The target is a bacterial DUF6935 domain-containing protein, possibly a single domain of it: MELVFEKLPKNLQEMMELEYASLAKPEYAPALYLAAVKAYVEDKEAAYEMIRYLQGPREFTGMDKQFLKDRMCDKADYIVESYFKGSTVQNNYTPTLPYTVSLTENPYSYSVEGYVKLFLRSAGADSERPVVVRLKPSTGQWFLWEQSSVLMGIRIPVAKDPWA

The starting design is a 75-residue minibinder: SEERLRELKEELEALLERYKARYPGINATIFIFDDGNLNNFSGMVIAEGGTPEELSEFMYKFHRDSFEIVERYKQ

This is the structural model for those sequences.
């Protein structure tokens, strides 16, 4: 499945203008998480508001902030871009527009009631990155349950590789 | 192979037991699915309890460690 962004939302107000912000489908929150992490580069507080919304009942804590700081300290200019269609290590994660996120399922994606496990494709990793969303039954919304792998193990682009 | 898959499951279950001991207020269950092929392996942890900070710490650290374990077995 693919989700398209004509432009990436940079804050919660812009995010709420998108149909994806309804969180009505399991793929919406994972795709929006990429936009929120990108927003972190320019405005950390805006990104915190976006991620807090995407986590819903799972409280956003100082540990969530520390994780973002740790993972983005020297990789902020390419991690998110690596997930968009057209990005490669060799083209320094330069995507084709419009920004397109690819998500996949496996045979077990729906095996645990109330949870869905989806996979994000990064051009910088051999294995797809799992993301788990959890249903809030009273609203029909799918919130982020576990998303930490999205920021893990993405290869540096060729321009930053001293051995390239 | 089935032996490597069994070893992976054992490592993940042992990891969970260590984290449950570290966070005694957290009730956690691991679900492991496979078809005998490491490429079709899937694990998921459901956790509740503890303080919000404890739950966040558990979620990030357990998943960091389990991610590293799984990646070693898939190589």
């Amino acid at each position: 499945m693919e989700l398209v962004f004509e432009k990436l939302p940079k804050n919660l107000q812009e995010m709420m203008e998108l149909e994806y912000a309804s969180l009505a489908k399991p793929e919406y929150a994972p795709a929006l998480y990429l936009a929120a992490v990108k927003a972190y580069v320019e405005d950390k507080e805006a990104a915190y508001e976006m991620i807090r919304y995407l986590q819903g009942p799972r409280e956003f804590t100082g540990m969530d902030k520390q994780f973002l700081k740790d993972r983005m300290c020297d990789k902020a200019d390419y991690i998110v871009e690596s997930y968009f269609k057209g990005s490669t290590v060799q083209n320094n994660y330069t995507p084709t527009l419009p920004y397109t996120v690819s998500l996949t399922e496996n045979p077990y994606s729906y095996s645990v009631e109330g949870y869905v496990k989806l996979f994000l494709r990064s051009a910088g990793a051999d294995s797809e990155r799992p993301v788990v969303v959890r249903l809030k039954p009273s609203t029909g919304q799918w919130f982020l349950w576990e998303q930490s792998s999205v920021l893990m193990g993405i290869r540096i682009p060729v321009a930053k590789d001293p051995w390239a | 192979s089935e032996e490597r898959l069994r070893e992976l499951k054992e490592e993940l279950e042992a990891l969970l037991e260590r984290y449950k001991a570290r966070y005694p207020g957290i009730n956690a269950t691991i679900f492991i699915f496979d078809d005998g092929n490491l490429n079709n392996f899937s694990g998921m942890v459901i956790a509740e309890g503890g303080t919000p900070e404890e739950l966040s710490e558990f979620m990030y650290k357990f998943h960091r460690d389990s991610f590293e374990i799984v990646e070693r077995y898939k190589q």

The site has two sides. On one, the binder's first two strands and the loop between them meet target Tyr108, Val112 and Tyr115, and the second strand makes backbone hydrogen bonds to target Lys117 and Trp145. On the other, the binder's second helix lies across target Met63, Phe67, Glu146 and Met152. All structures and binding outcomes here are computed estimates, and none has been tested at the bench.

Each round mutates the incumbent, the best design so far. Residues belong to the binder unless marked as the target's.

Round 1. What happens with Phe33Arg, Tyr60Asp, Arg64Lys and Phe67Tyr together?

Prediction: This variant is expected to be a far weaker binder. In the starting design, Phe33 on the first strand rests against target Tyr108, Ser111 and Val112. On the helix, Tyr60 sits among target Met63, Asp64, Phe67 and Ser148, while binder Arg64 and Phe67 touch target Met152. The variant cannot be placed reliably, so its contacts are unknown, but trading interface rings for charges is a plausible cause.

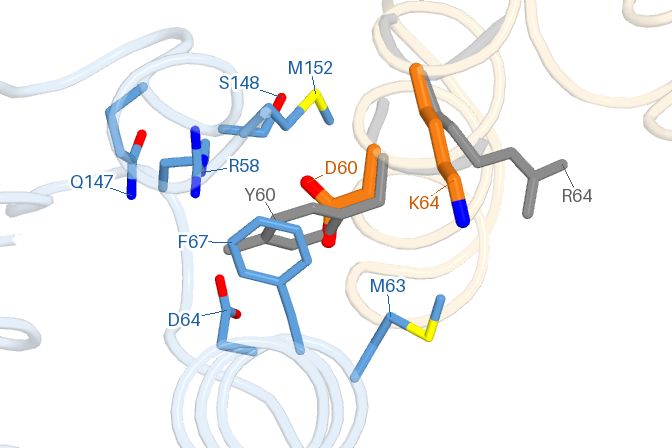
Tyr60Asp and Arg64Lys overlaid on the incumbent's pose, with old side chains gray, new ones orange, and target residues, including Asp64, Phe67 and Met152, blue. These views use one predicted model apiece and draw its polar contacts as dashes; some don't hold up in repeat predictions, and the text doesn't count them.

Round 2. How do Ser42Asp and Met59Lys fare?

Prediction: A much weaker binder is expected. Ser42, on the second strand, originally touches target Tyr108, and Met59, on the helix, lies against target Trp145 and Glu146. No dependable complex emerges after the change. Both mutations add charge where it may be costly to shed water, though either could be responsible.

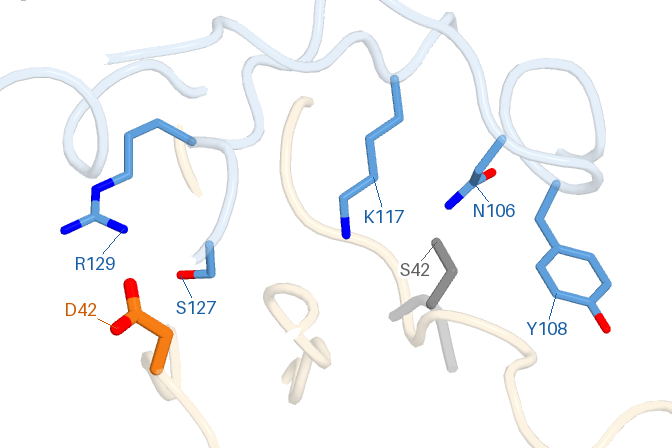
Ser42Asp overlaid on the incumbent's pose, near target Asn106, Tyr108 and Lys117.

Round 3. What does Asp35Pro do on its own?

Prediction: It is expected to make a far weaker binder. Asp35 sits in the loop and hydrogen-bonds through its backbone to target Tyr108. Proline has no amide hydrogen and restricts backbone angles, so it may disrupt that arrangement, although the variant's placement is too uncertain to show this.

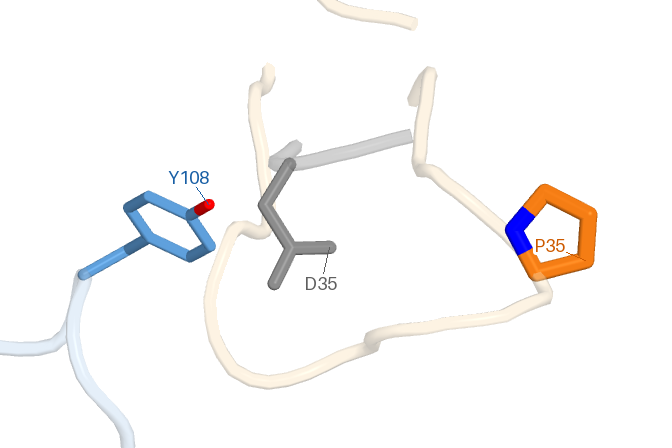
Asp35Pro overlaid on the incumbent's pose, beside target Tyr108.

Round 4. What about its neighbor, with Asp34Trp?

Prediction: This design is also expected to be a much weaker binder. Asp34 likewise makes a backbone hydrogen bond to target Tyr108, and with tryptophan there is no clear binding mode. A side chain can matter even when the backbone makes the contact, and the bulky indole may favor another loop shape.

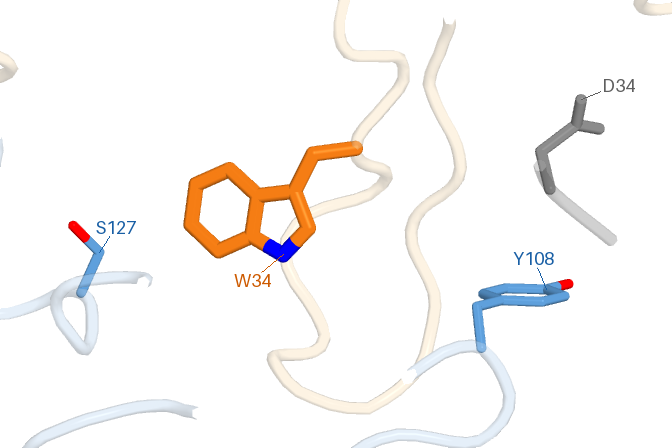
Asp34Trp overlaid on the incumbent's pose, with target Tyr108 and Ser127.

Round 5. What comes of pairing Met44Val with Glu53Arg?

Prediction: The pair is expected to give a far weaker binder. Met44 reaches from the second strand to target Val112, Tyr115, Lys117 and Val132, whereas Glu53 on the helix only grazes target Thr61, Gly62 and Met63. The new contacts cannot be trusted. Valine may be too short to fill methionine's space, but its effect is not separated from the charge reversal.

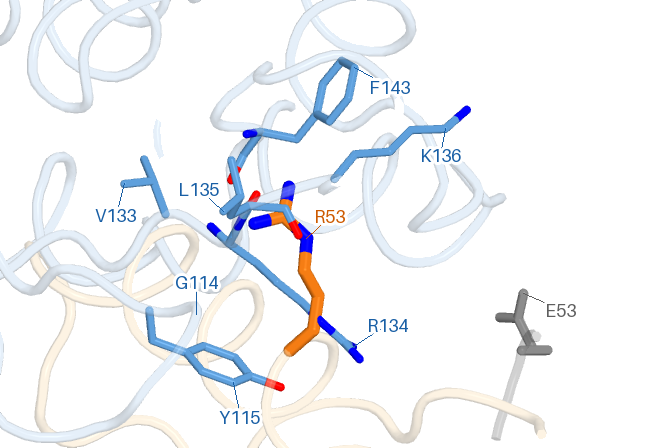
Glu53Arg overlaid on the incumbent's pose, with target residues including Tyr115, Arg134 and Lys136.

Round 6. How does the design respond to Phe33Ile and Phe67Gln?

Prediction: It is expected to become a much weaker binder. The mutations remove a ring from each side of the site, Phe33 by target Tyr108 and Val112, and binder Phe67 by target Arg129, Ser149 and Met152. The variant finds no convincing fit, perhaps because neither replacement offers a broad, flat packing surface.

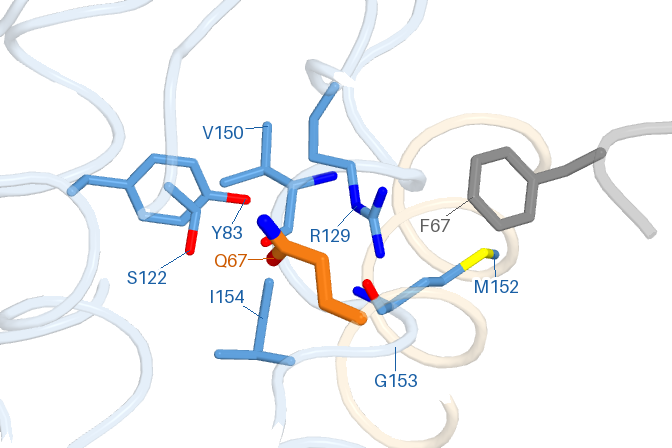
Phe67Gln overlaid on the incumbent's pose, with target residues including Arg129 and Met152.

Round 7. Where do Asp34Glu, Ala47Asp, Glu53Gln and Tyr60Glu lead?

Prediction: The result is expected to be a far weaker binder, so the starting design remains the incumbent. Before mutation, Asp34 bonds to target Tyr108, Ala47 on the second strand brushes target Trp145, and Glu53 is peripheral. Tyr60Glu would replace a well-packed ring with a negative charge beside target Asp64. That makes it a suspect, but with four mutations and no reliable complex, the cause stays open.

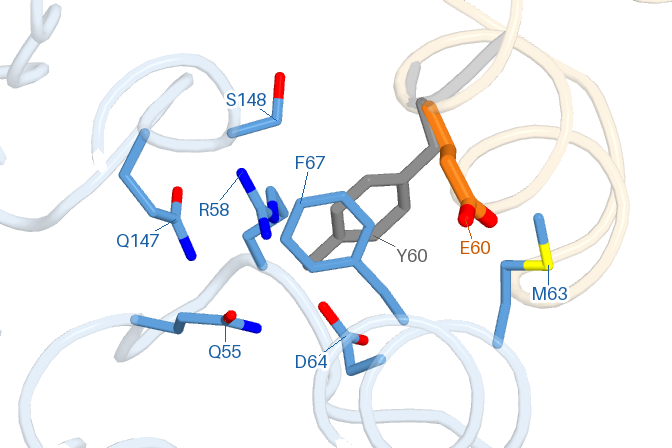
Tyr60Glu overlaid on the incumbent's pose, among target Met63, Asp64, Phe67 and Ser148.

Round 8. What follows from Pro52Asp, Met59His, His63Phe and Arg64Leu, all on the second helix?

Prediction: This design is expected to be a stronger binder, and all four mutations carry forward. Met59 lay against target Trp145 and Glu146. His59 instead packs against target Arg58 and Trp145 and hydrogen-bonds to the latter's backbone. Leu64 keeps arginine's contact with target Met152 and adds target Phe67, both good nonpolar partners for leucine. Phe63 rests on target Glu146, as histidine did.

Asp52 still touches target Glu59, but now brings like charges close together. The added packing and hydrogen bond may outweigh that repulsion, though no single mutation can take the credit.

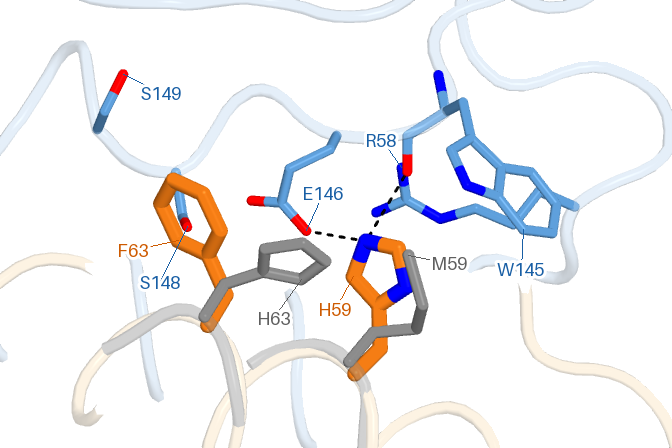
Met59His and His63Phe, with target residues including Arg58, Trp145 and Glu146.

Round 9. What does Gly43Pro do in the second strand?

Prediction: A stronger binder is expected, and Pro43 joins the incumbent. The backbone hydrogen bond to target Lys117 persists, which is possible because proline's carbonyl can still accept one. Nearby, Asp35 gains packing and a hydrogen bond with target Tyr108, Asn40 meets target Pro107, and Ser42 loses its packing against target Tyr108. Proline often disrupts strands, but here it may hold a flexible spot in a shape that suits the target.

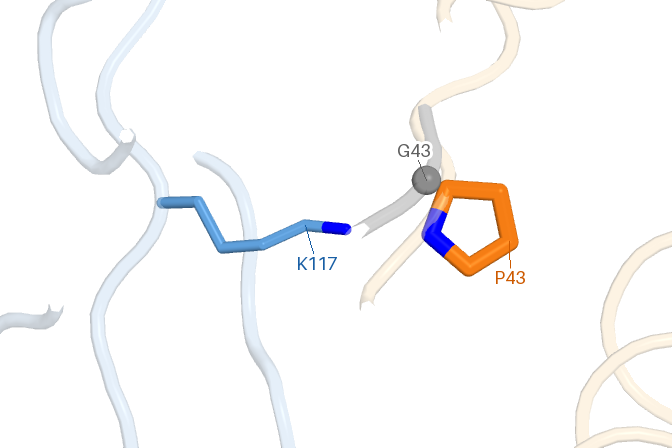
Gly43Pro beside target Lys117.

Round 10. How do Ile46Asp and Asp52Glu play out?

Prediction: Together they are expected to yield a far weaker binder, and neither is kept. Ile46, on the second strand, packs against target Tyr115, a ring that would offer a carboxylate little in return for lost water. Asp52Glu retains the negative charge that sat near target Glu59. Ile46Asp looks the more disruptive, but the variant has no trustworthy placement to confirm it.

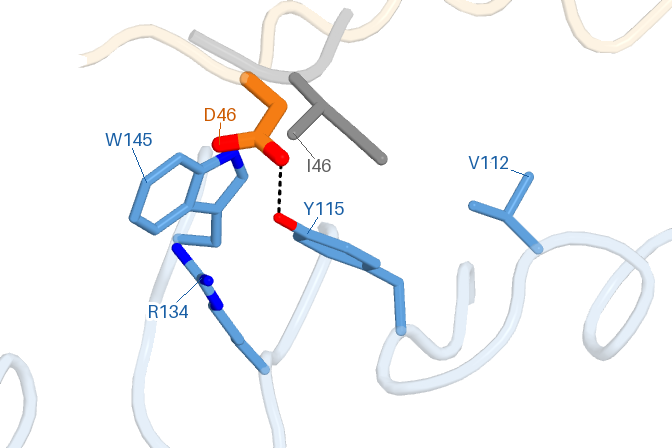
Ile46Asp, with target Val112, Tyr115, Arg134 and Trp145.

Round 11. What is the effect of Lys61Leu and Ser66Glu on the second helix?

Prediction: The variant is expected to be a stronger binder and becomes the incumbent. Lys61 touched target Met63, yet Leu61 has no lasting target contact, and position 66 has none before or after. These local contacts do not explain the gain.

Farther away, Asp34 and Asp35 regain backbone hydrogen bonds to target Tyr108, and Ser42 bonds to target Asn106. Asp35 gives up its other hydrogen bond to target Tyr108, and both Asp35 and Asn40 stop packing against that residue. The benefit may be indirect.

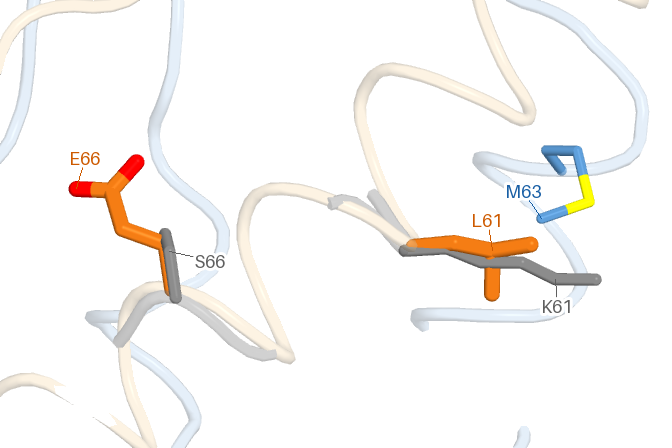
Lys61Leu and Ser66Glu, with target Met63.

Round 12. What happens with Pro43Phe?

Prediction: This one is expected to be a weaker binder, so proline stays. Phe43 preserves the backbone bond to target Lys117, but its neighbors lose contacts: Asn40 leaves target Pro107, Ser42 loses its bond to target Asn106, and Val45 loses its backbone bond to target Trp145. Proline now outranks both glycine and phenylalanine, suggesting that backbone restraint matters more here than size.

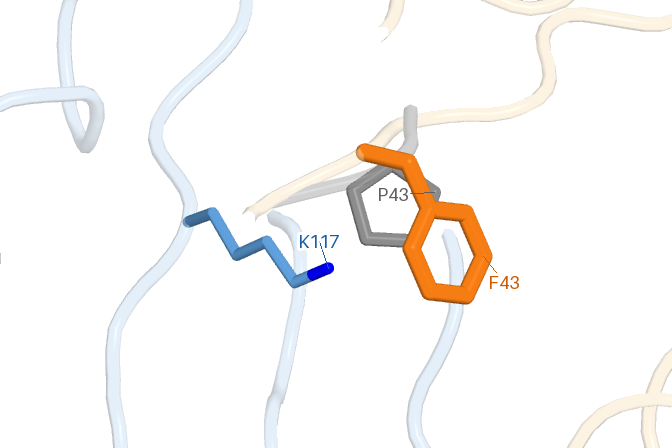
Pro43Phe beside target Lys117.

Round 13. What do Phe31His, Phe33His, His59Pro and Leu64Gly do in combination?

Prediction: They are expected to produce a much weaker binder, leaving the incumbent in place. Both phenylalanines covered target Val112, and histidine is more polar. Proline and glycine tend to destabilize helices, and they also remove the side chains that met target Arg58, Trp145, Phe67 and Met152. Any of these could contribute, since no credible complex is available to distinguish them.

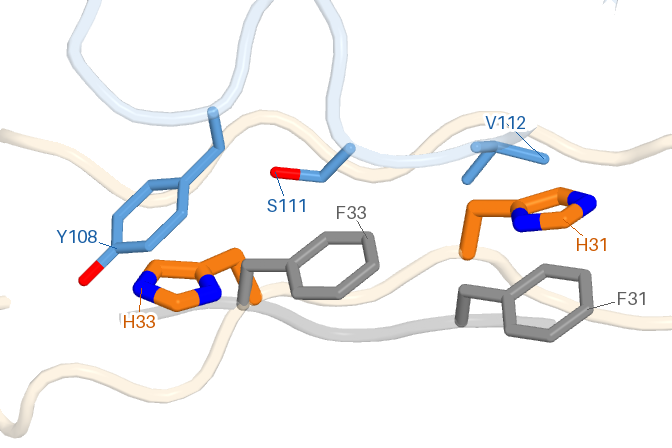
Phe31His and Phe33His overlaid on the incumbent's pose, with target Tyr108, Ser111 and Val112.

Round 14. How does the loop take Asp34Ile?

Prediction: A weaker binder is expected, and Asp34 is retained. Its backbone bond to target Tyr108 gives way to a glancing touch from isoleucine. Asp35 trades its own backbone bond for packing and another hydrogen bond to that tyrosine, and Asn40 gains a backbone bond to target Asn106. Meanwhile, Ser42 loses target Tyr108 and Leu64 loses target Phe67. As with tryptophan, a larger, nonpolar side chain seems to unsettle the loop.

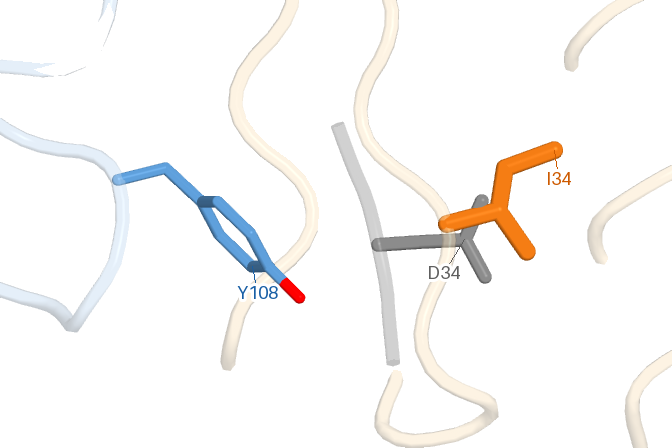
Asp34Ile beside target Tyr108.

Round 15. What does Tyr60Phe, which removes a hydroxyl, do?

Prediction: It is expected to be about as strong a binder as the incumbent, which keeps its tyrosine. Phe60 loses the hydrogen bond to target Asp64 but still packs against target Met63, Asp64, Phe67 and Ser148. The ring therefore appears to do most of the work.

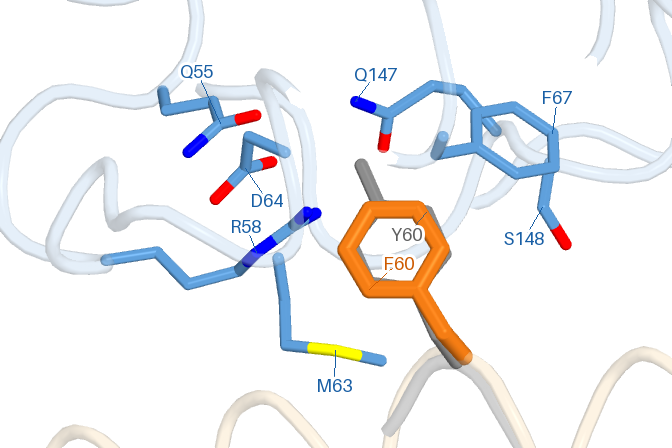
Tyr60Phe among target Met63, Asp64, Phe67 and Ser148.

Round 16. What results from Asp35Tyr with Glu68Tyr?

Prediction: This design is expected to be a far weaker binder and is set aside. Tyr35 packs against target Pro107 and Tyr108 in place of the backbone bond. On the helix, Tyr68 settles against target Met152, which glutamate only skimmed. However, Asn40 loses target Pro107, and Ser42 loses its bond to target Asn106. The new packing may not repay the disturbed loop, though neither mutation is tested alone.

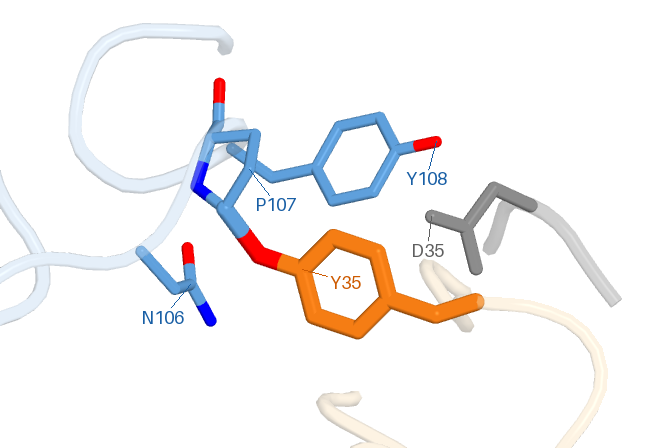
Asp35Tyr, with target Asn106, Pro107 and Tyr108.

The best design overall comes from round 11 and is expected to be a far stronger binder than the start, with a confidently modeled interface. It carries Gly43Pro, Pro52Asp, Met59His, Lys61Leu, His63Phe, Arg64Leu and Ser66Glu: SEERLRELKEELEALLERYKARYPGINATIFIFDDGNLNNFSPMVIAEGGTDEELSEFHYLFFLDEFEIVERYKQ

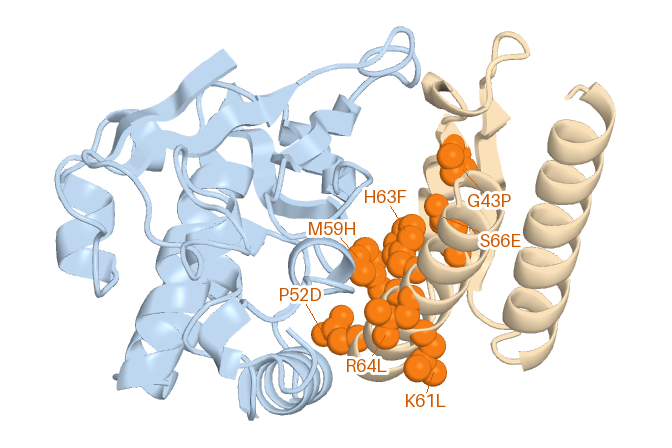
The whole final complex, with the target pale blue, the binder pale orange, and side chains that differ from the start as orange spheres.

What does this target want? On the strands, the predictions favor nonpolar side chains over target Val112 and Tyr115: rings at binder positions 31 and 33, a long methionine at 44 and isoleucine at 46. They also favor preserving the backbone bonds to target Tyr108, Lys117 and Trp145, with aspartates at 34 and 35 and proline at 43. Those three preferences have the support of single mutations.

On the helix, the predictions favor an aromatic ring at 60, with its hydroxyl optional. His59 supplies a hydrogen bond, and Phe63, Leu64 and binder Phe67 supply nonpolar packing, though their support comes from grouped mutations. Leu61 and Glu66 are favored as a pair despite making no steady contact. The modeled results argue against putting charges in place of packed nonpolar residues, bulky side chains at 34 or 35, proline at 35, and probably helix breakers along the binding face.